# Side-chain changes in a minibinder against a DUF982 domain

Target, a DUF982 domain-containing protein from Hyphomicrobiales: MKRAIWDTPITLEDPVTGIMRTVKTVRQARSMLDRSWPAYHGSQYRRAEQICDDALKGGCDGTKARQAFIAAAVEAHFRLS

Starting binder, 87 residues: SFKKISKEFLAKLNKFKADDPTIKKFVKEIKDLLAKADGKTVAKKLNEIKFETAAASKKETDPKKKKQYKALLKLIVEMQQAMLAAD

Folding the sequences together gives this model.
């Protein structure tokens, strides 16, 4: 099955530490939502969880998942670079 | 794999130098976590320790201790990134 790898990685500044994080795939985005997110989970977080899960099941290129993850990251006060 | 990442970061934490009891407590918590827990548990607890360490760093006024907190936070985020890359 084709991986959901993004052409351009997402680079985020962690809002707690200021240290850069890099996300290259839908699977990494899904993992980061689970393992590296602040305790507050807003509506964009929940939407990103669902869209990333759908993309991983379908094996698509993950363009919608990328956009949803960015929205969740902005909601959580990560800074895109 | 998680075992390789755990071994690498335990070695780094064993070399981490701090004399402050609060910083030493955070280092010990991470070392114990890496030695005993599976990857899913480590990922969750490590994120919690990151937020606690950052809060303590923000309250700290001694420049030497602040530098040590920042060094520990860097190790924590490096570990998070390594675990993410291994997925």

The site on the target comprised helical residues Q28, S31, M32 and R35, strand residues D14, I19 and R21 to V23, and loop residues V16, T17 and S36 to P38. Binder helix 3 faced D14, V16, T17 and R35 to P38, while helix 4 ran from T17 and I19 past R21 to the target helix.

Every structure described here, and every gain, loss or absence of effect, was estimated by computation rather than measured. Each mutant was made from and compared with the parent, the best design up to that point, and replaced it only if predicted to be better.

## The central contacts and target R35

N47L+F51R+V77Q was computed to be strongly unfavorable. In the parent, binder N47 hydrogen-bonded to the backbone of target W37, F51 rested on target V16 and P38, and V77 covered target T17 and I19. The mutant could not be placed reliably on the target. Leucine cannot form that side-chain hydrogen bond, and the other changes put polar groups on largely nonpolar surfaces, so any of the three could have been responsible.

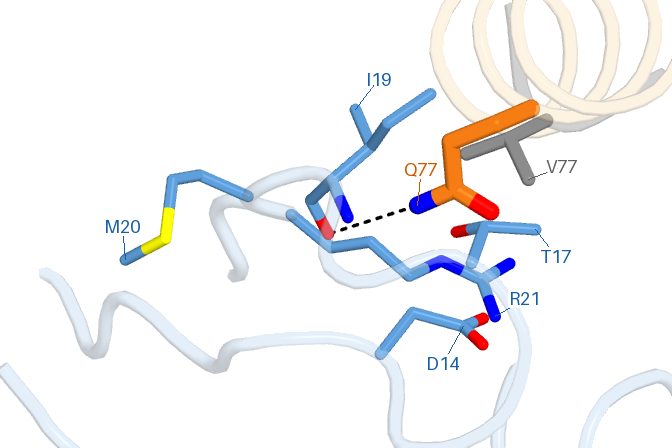
V77Q near target T17, I19 and R21, with the old side chain in gray, the new one in orange and target residues in blue. Throughout, dashed lines are the polar contacts of just the one model drawn; the text counts only contacts that most of the models share.

With S6A+A43S+Q80E, predicted binding was weaker. Binder E80 replaced a hydrogen bond to target R21 with a salt bridge, S43 lay against target R35 as alanine had, and position 6 stayed off the interface. Binder K40 also paired with target D34, while N47 lost contact with R35. The added ion pairs brought no net benefit, perhaps because charged groups give up favorable hydration when they pair.

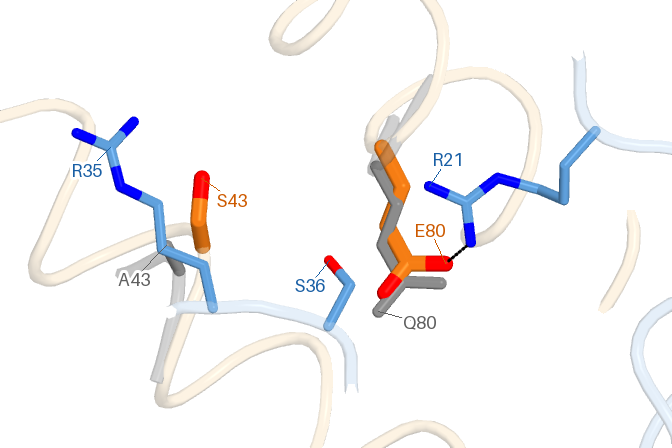
Q80E and A43S with target R21, R35 and S36.

G39E+E48K was expected to enhance affinity, and the mutant became the parent. Glycine 39 of helix 3 had made no lasting contact, whereas glutamate formed a salt bridge with target R35, and binder D87 lost its own bridge to that arginine. Binder F51 gained contact with target W37, and Q80 moved its hydrogen bond from target R21 to the R35 backbone. The new bridge was the likeliest explanation, although K48, which lay off the interface, may have contributed through charge or helix stability.

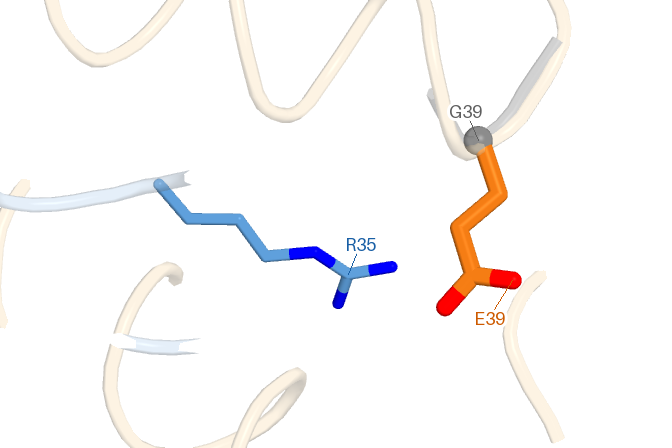
G39E beside target R35.

Predicted affinity fell sharply with A43S+K74R. Binder S43 still met target R35, and R74 in helix 4 lay along target I19 as lysine had. Binder Q80 lost its hydrogen bond to the R35 backbone, but the contacts did little to explain so large a drop.

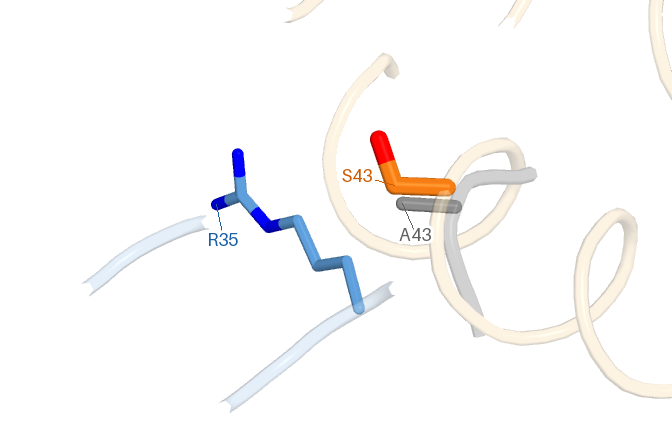
A43S beside target R35.

## Helix 4 and the face of the target helix

For L73K+L84F, predicted binding was much weaker. Binder L73 had rested on target T17, and L84 had nestled among target Q28, S31 and M32. No dependable bound arrangement emerged for the mutant. Lysine may have brought an unpaired charge to the T17 contact, or the rigid phenyl ring may have been too large for the leucine's place.

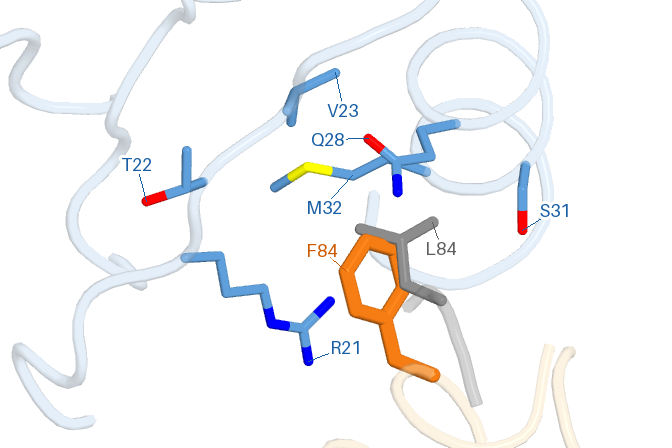
L84F among target R21 to V23, Q28, S31 and M32.

K74R+E78D+D87S was computed to be favorable and was carried forward. Binder R74 kept the contact with target I19, and D78, like the glutamate before it, did not engage the target. At the binder's C-terminus, serine gave up the aspartate's hydrogen bond to target S31 and only grazed the target helix. Binder K50 regained contact with target T17 and Q80 returned to R21, while F51 left W37. Aspartate 87 may have become dispensable once E39 paired with R35, though no change was isolated. K74R had now appeared in both a predicted loss and a predicted gain.

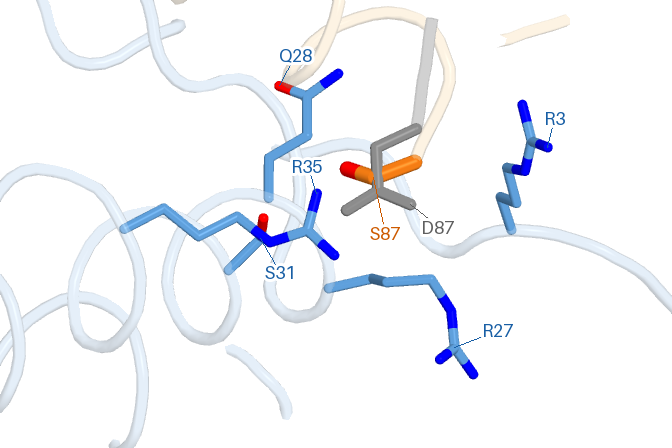
D87S with target R3, R27, Q28, S31 and R35.

A43S+K44R+A85D left predicted affinity essentially unchanged, so the parent was retained. Binder S43 added a hydrogen bond to target R35, R44 made no persistent contact, and D85 skimmed target Q28 as alanine had. The backbone of binder L84 gained a hydrogen bond to Q28, while Q80 lost its bond to target R21. These small exchanges may have cancelled.

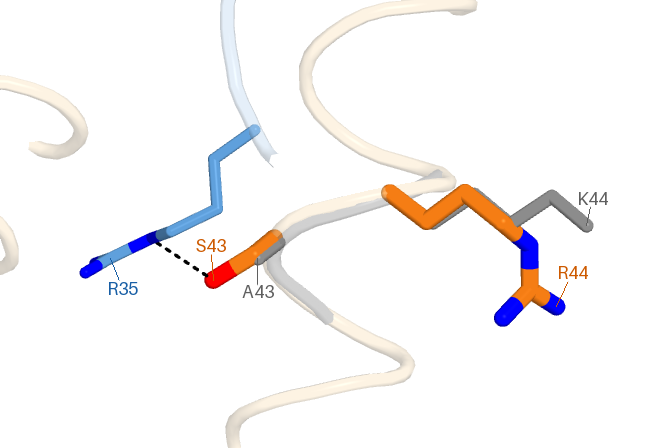
A43S and K44R near target R35.

A54K+Q80K+L84Y was expected to reduce affinity greatly. Binder A54 had sat against target V16, and Q80 had hydrogen-bonded to target R21, so the lysines put charge beside a hydrophobic residue and a positive one, respectively. The mutant's position on the target was uncertain, leaving repulsion and crowding as conjectures. As with L84F, an aromatic ring at 84 accompanied the loss of a well-defined complex.

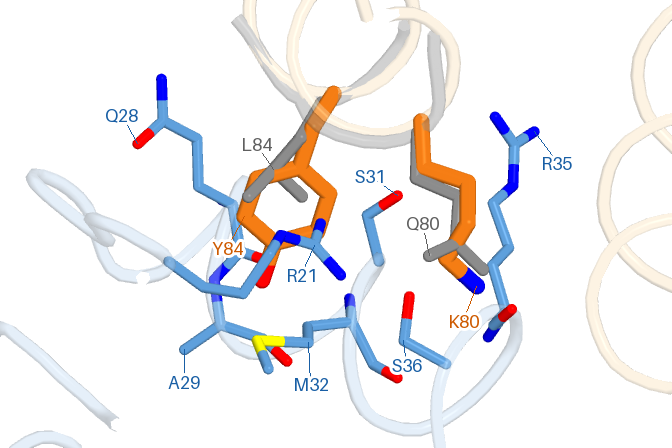
L84Y and Q80K laid onto the parent's pose, near target R21, Q28, S31, M32 and R35.

## Around target R35, I19 and R21

The double reversion E39G+R74K made predicted binding far weaker. Binder position 39 lost its salt bridge to target R35, lysine 74 only brushed target I19, and L84 drew away from target S31. At least one of E39 and R74 therefore appeared important in this parent, the first plausibly through charge pairing and the second through fuller coverage of I19.

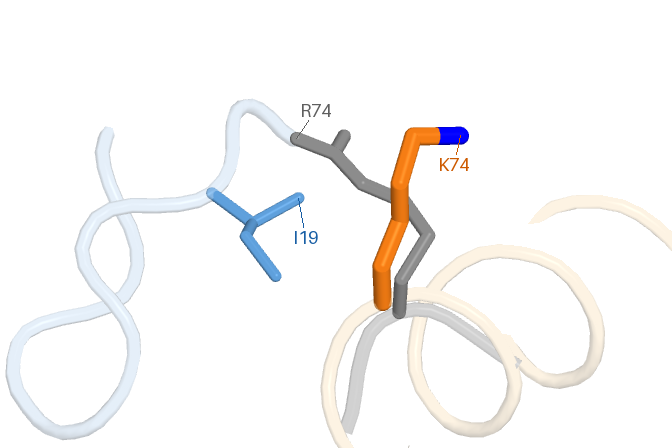
R74K beside target I19.

Predicted affinity fell with A43S+K70R. Binder position 70 stayed clear of the target and S43 remained against target R35, which binder K40 now also met. Farther away, L84 lost contact with target S31 and M32. That loosening might account for the decline, although neither change explained it directly.

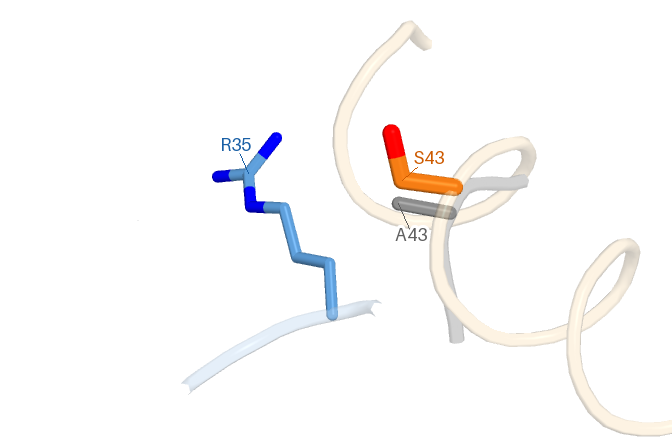
A43S with target R35.

E39N+N47Y was computed to be highly unfavorable. Neutral N39 scarcely reached target R35, and the salt bridge disappeared. Binder Y47 spread over target S36, W37 and P38 but lacked the asparagine's hydrogen bond to the W37 backbone. Binder F51 lost P38, possibly displaced by the ring. Two specific polar interactions had been removed together, and a new hydrogen bond from binder Q80 to S36 did not appear to compensate.

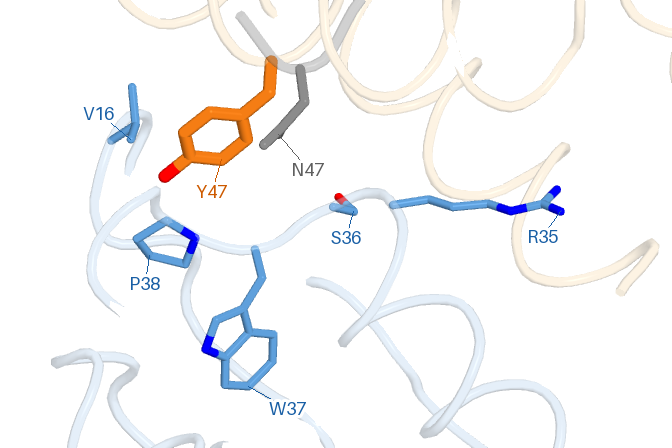
N47Y with target V16 and R35 to P38.

With K40M+Q81M+S87I, predicted affinity dropped steeply. Binder M40 leaned on target R35, and I87 met target R27 and bonded to R3 through its backbone. However, M81 merely lay against target R21, where glutamine had hydrogen-bonded to both R21 and the T22 backbone. Binder Q80 also lost R21, and L84 lost target S31 and M32. Added hydrophobic contact was apparently a poor exchange for hydrogen bonds to the target strand.

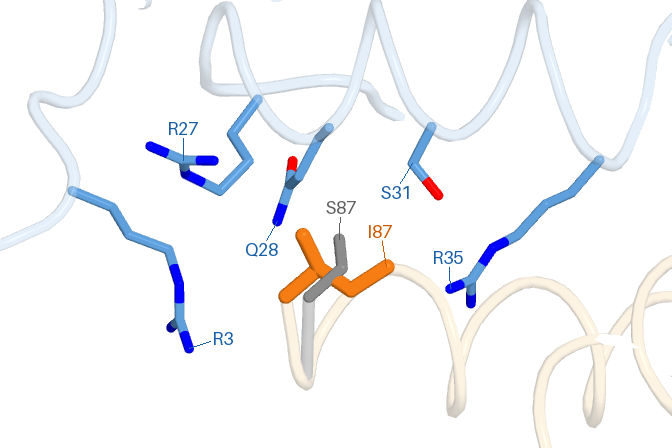
S87I with target R3, R27, Q28, S31 and R35.

## The target loops and the edges of the site

N47Q+V77W+S87I was expected to reduce affinity severely. No credible placement was found, so only the parent's contacts could be consulted. The extra methylene of Q47 may have misaligned the amide that bonded to target W37, and tryptophan was probably bulky for the place valine held over target T17 and I19. Binder I87 could not be excluded as a cause.

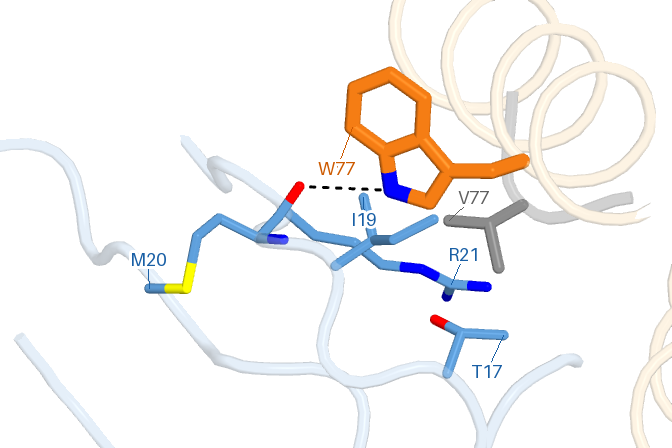
V77W with target T17 and I19 to R21.

Predicted binding was stronger with A18S+K44R+A85D, which became the parent. Neither S18, in a binder loop, nor R44 held any contact with the target, and D85 only skirted target Q28. Binder F51 recovered target W37 and the L84 backbone bonded to Q28, although L84 left target S31 and Q80 left R21. The same K44R+A85D pair had been neutral alongside A43S, suggesting that serine 43 was a burden, serine 18 an indirect help, or both.

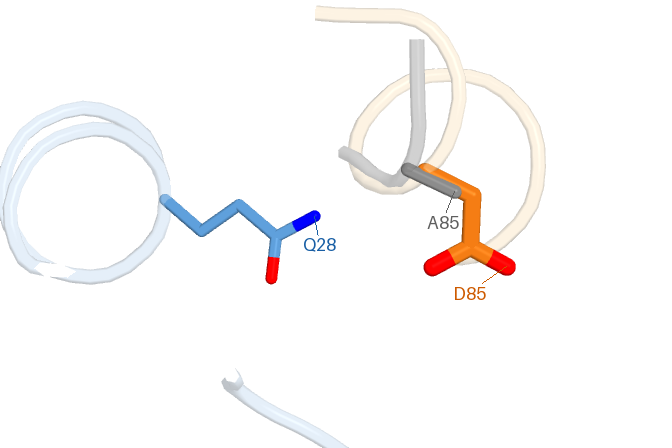
A85D beside target Q28.

S18T+F51I+S87A was computed to be unfavorable. Binder F51 had spanned target V16, W37 and P38, whereas isoleucine reached only V16, and N47 lost its hydrogen bond to the W37 backbone. Binder T18 remained off the interface and A87 marginal to it. The loss therefore probably reflected the need for a broad side chain to bridge the two target loops.

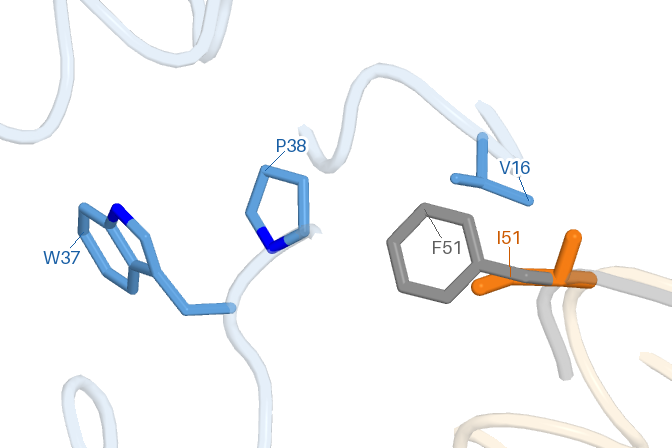
F51I with target V16, W37 and P38.

Predicted affinity fell heavily with K50R+L73I+D85E. Binder R50 kept the salt bridge to target D14 and added a hydrogen bond to the S36 backbone, but no longer lay against target V16. Binder A54 also lost V16, F51 lost target W37, and L84 lost its backbone bond to target Q28 while regaining S31. Binder I73 and E85 made the same contacts as their predecessors. The larger guanidinium group may have unsettled the packing around V16, though these conservative changes were not separated.

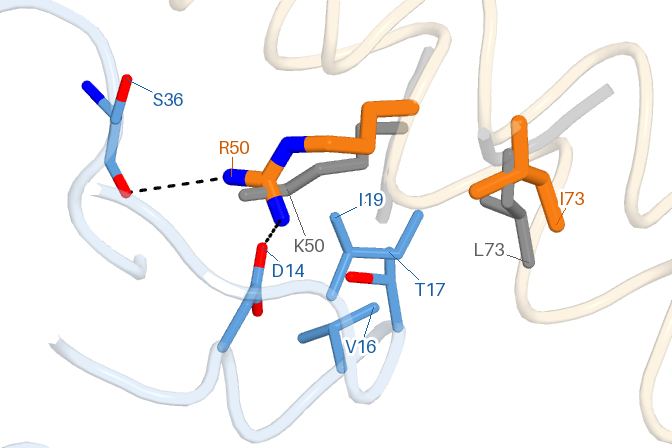
K50R and L73I with target D14, V16, T17, I19 and S36.

## What the target favored

The best design overall was the A18S+K44R+A85D mutant, which also carried G39E+E48K and K74R+E78D+D87S. Its predicted binding was far stronger than that of the starting binder, and its interface was modelled with confidence.

Final binder: SFKKISKEFLAKLNKFKSDDPTIKKFVKEIKDLLAKADEKTVARKLNKIKFETAAASKKETDPKKKKQYKALLRLIVDMQQAMLDAS

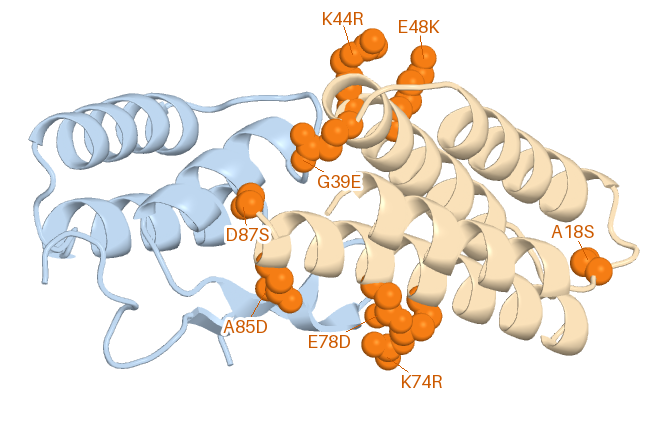
The final complex, with the target in pale blue, the binder in pale orange and side chains that differ from the start as orange spheres.

Because changes were always combined, preferences at single positions remained inferences. On binder helix 3, the predictions favored an acidic side chain at 39 for target R35, asparagine at 47 for the W37 backbone, lysine at 50 for D14, and phenylalanine at 51 across V16, W37 and P38, with small alanines at 43 and 54. On helix 4, they favored compact aliphatic L73 and V77 over target T17 and I19, a long arginine at 74 along I19, glutamine at 81 for R21 and the T22 backbone, and leucine at 84 against Q28 and M32.

The predictions argued against aromatic rings at binder positions 47, 77 and 84, charge at 51, 54, 73 or 80, and removal of the polar interactions at 39, 47 and 81. Serine at 43 never featured in an improved mutant. Every computed gain left the central residues intact and came from changes at the rim of the interface or beyond it.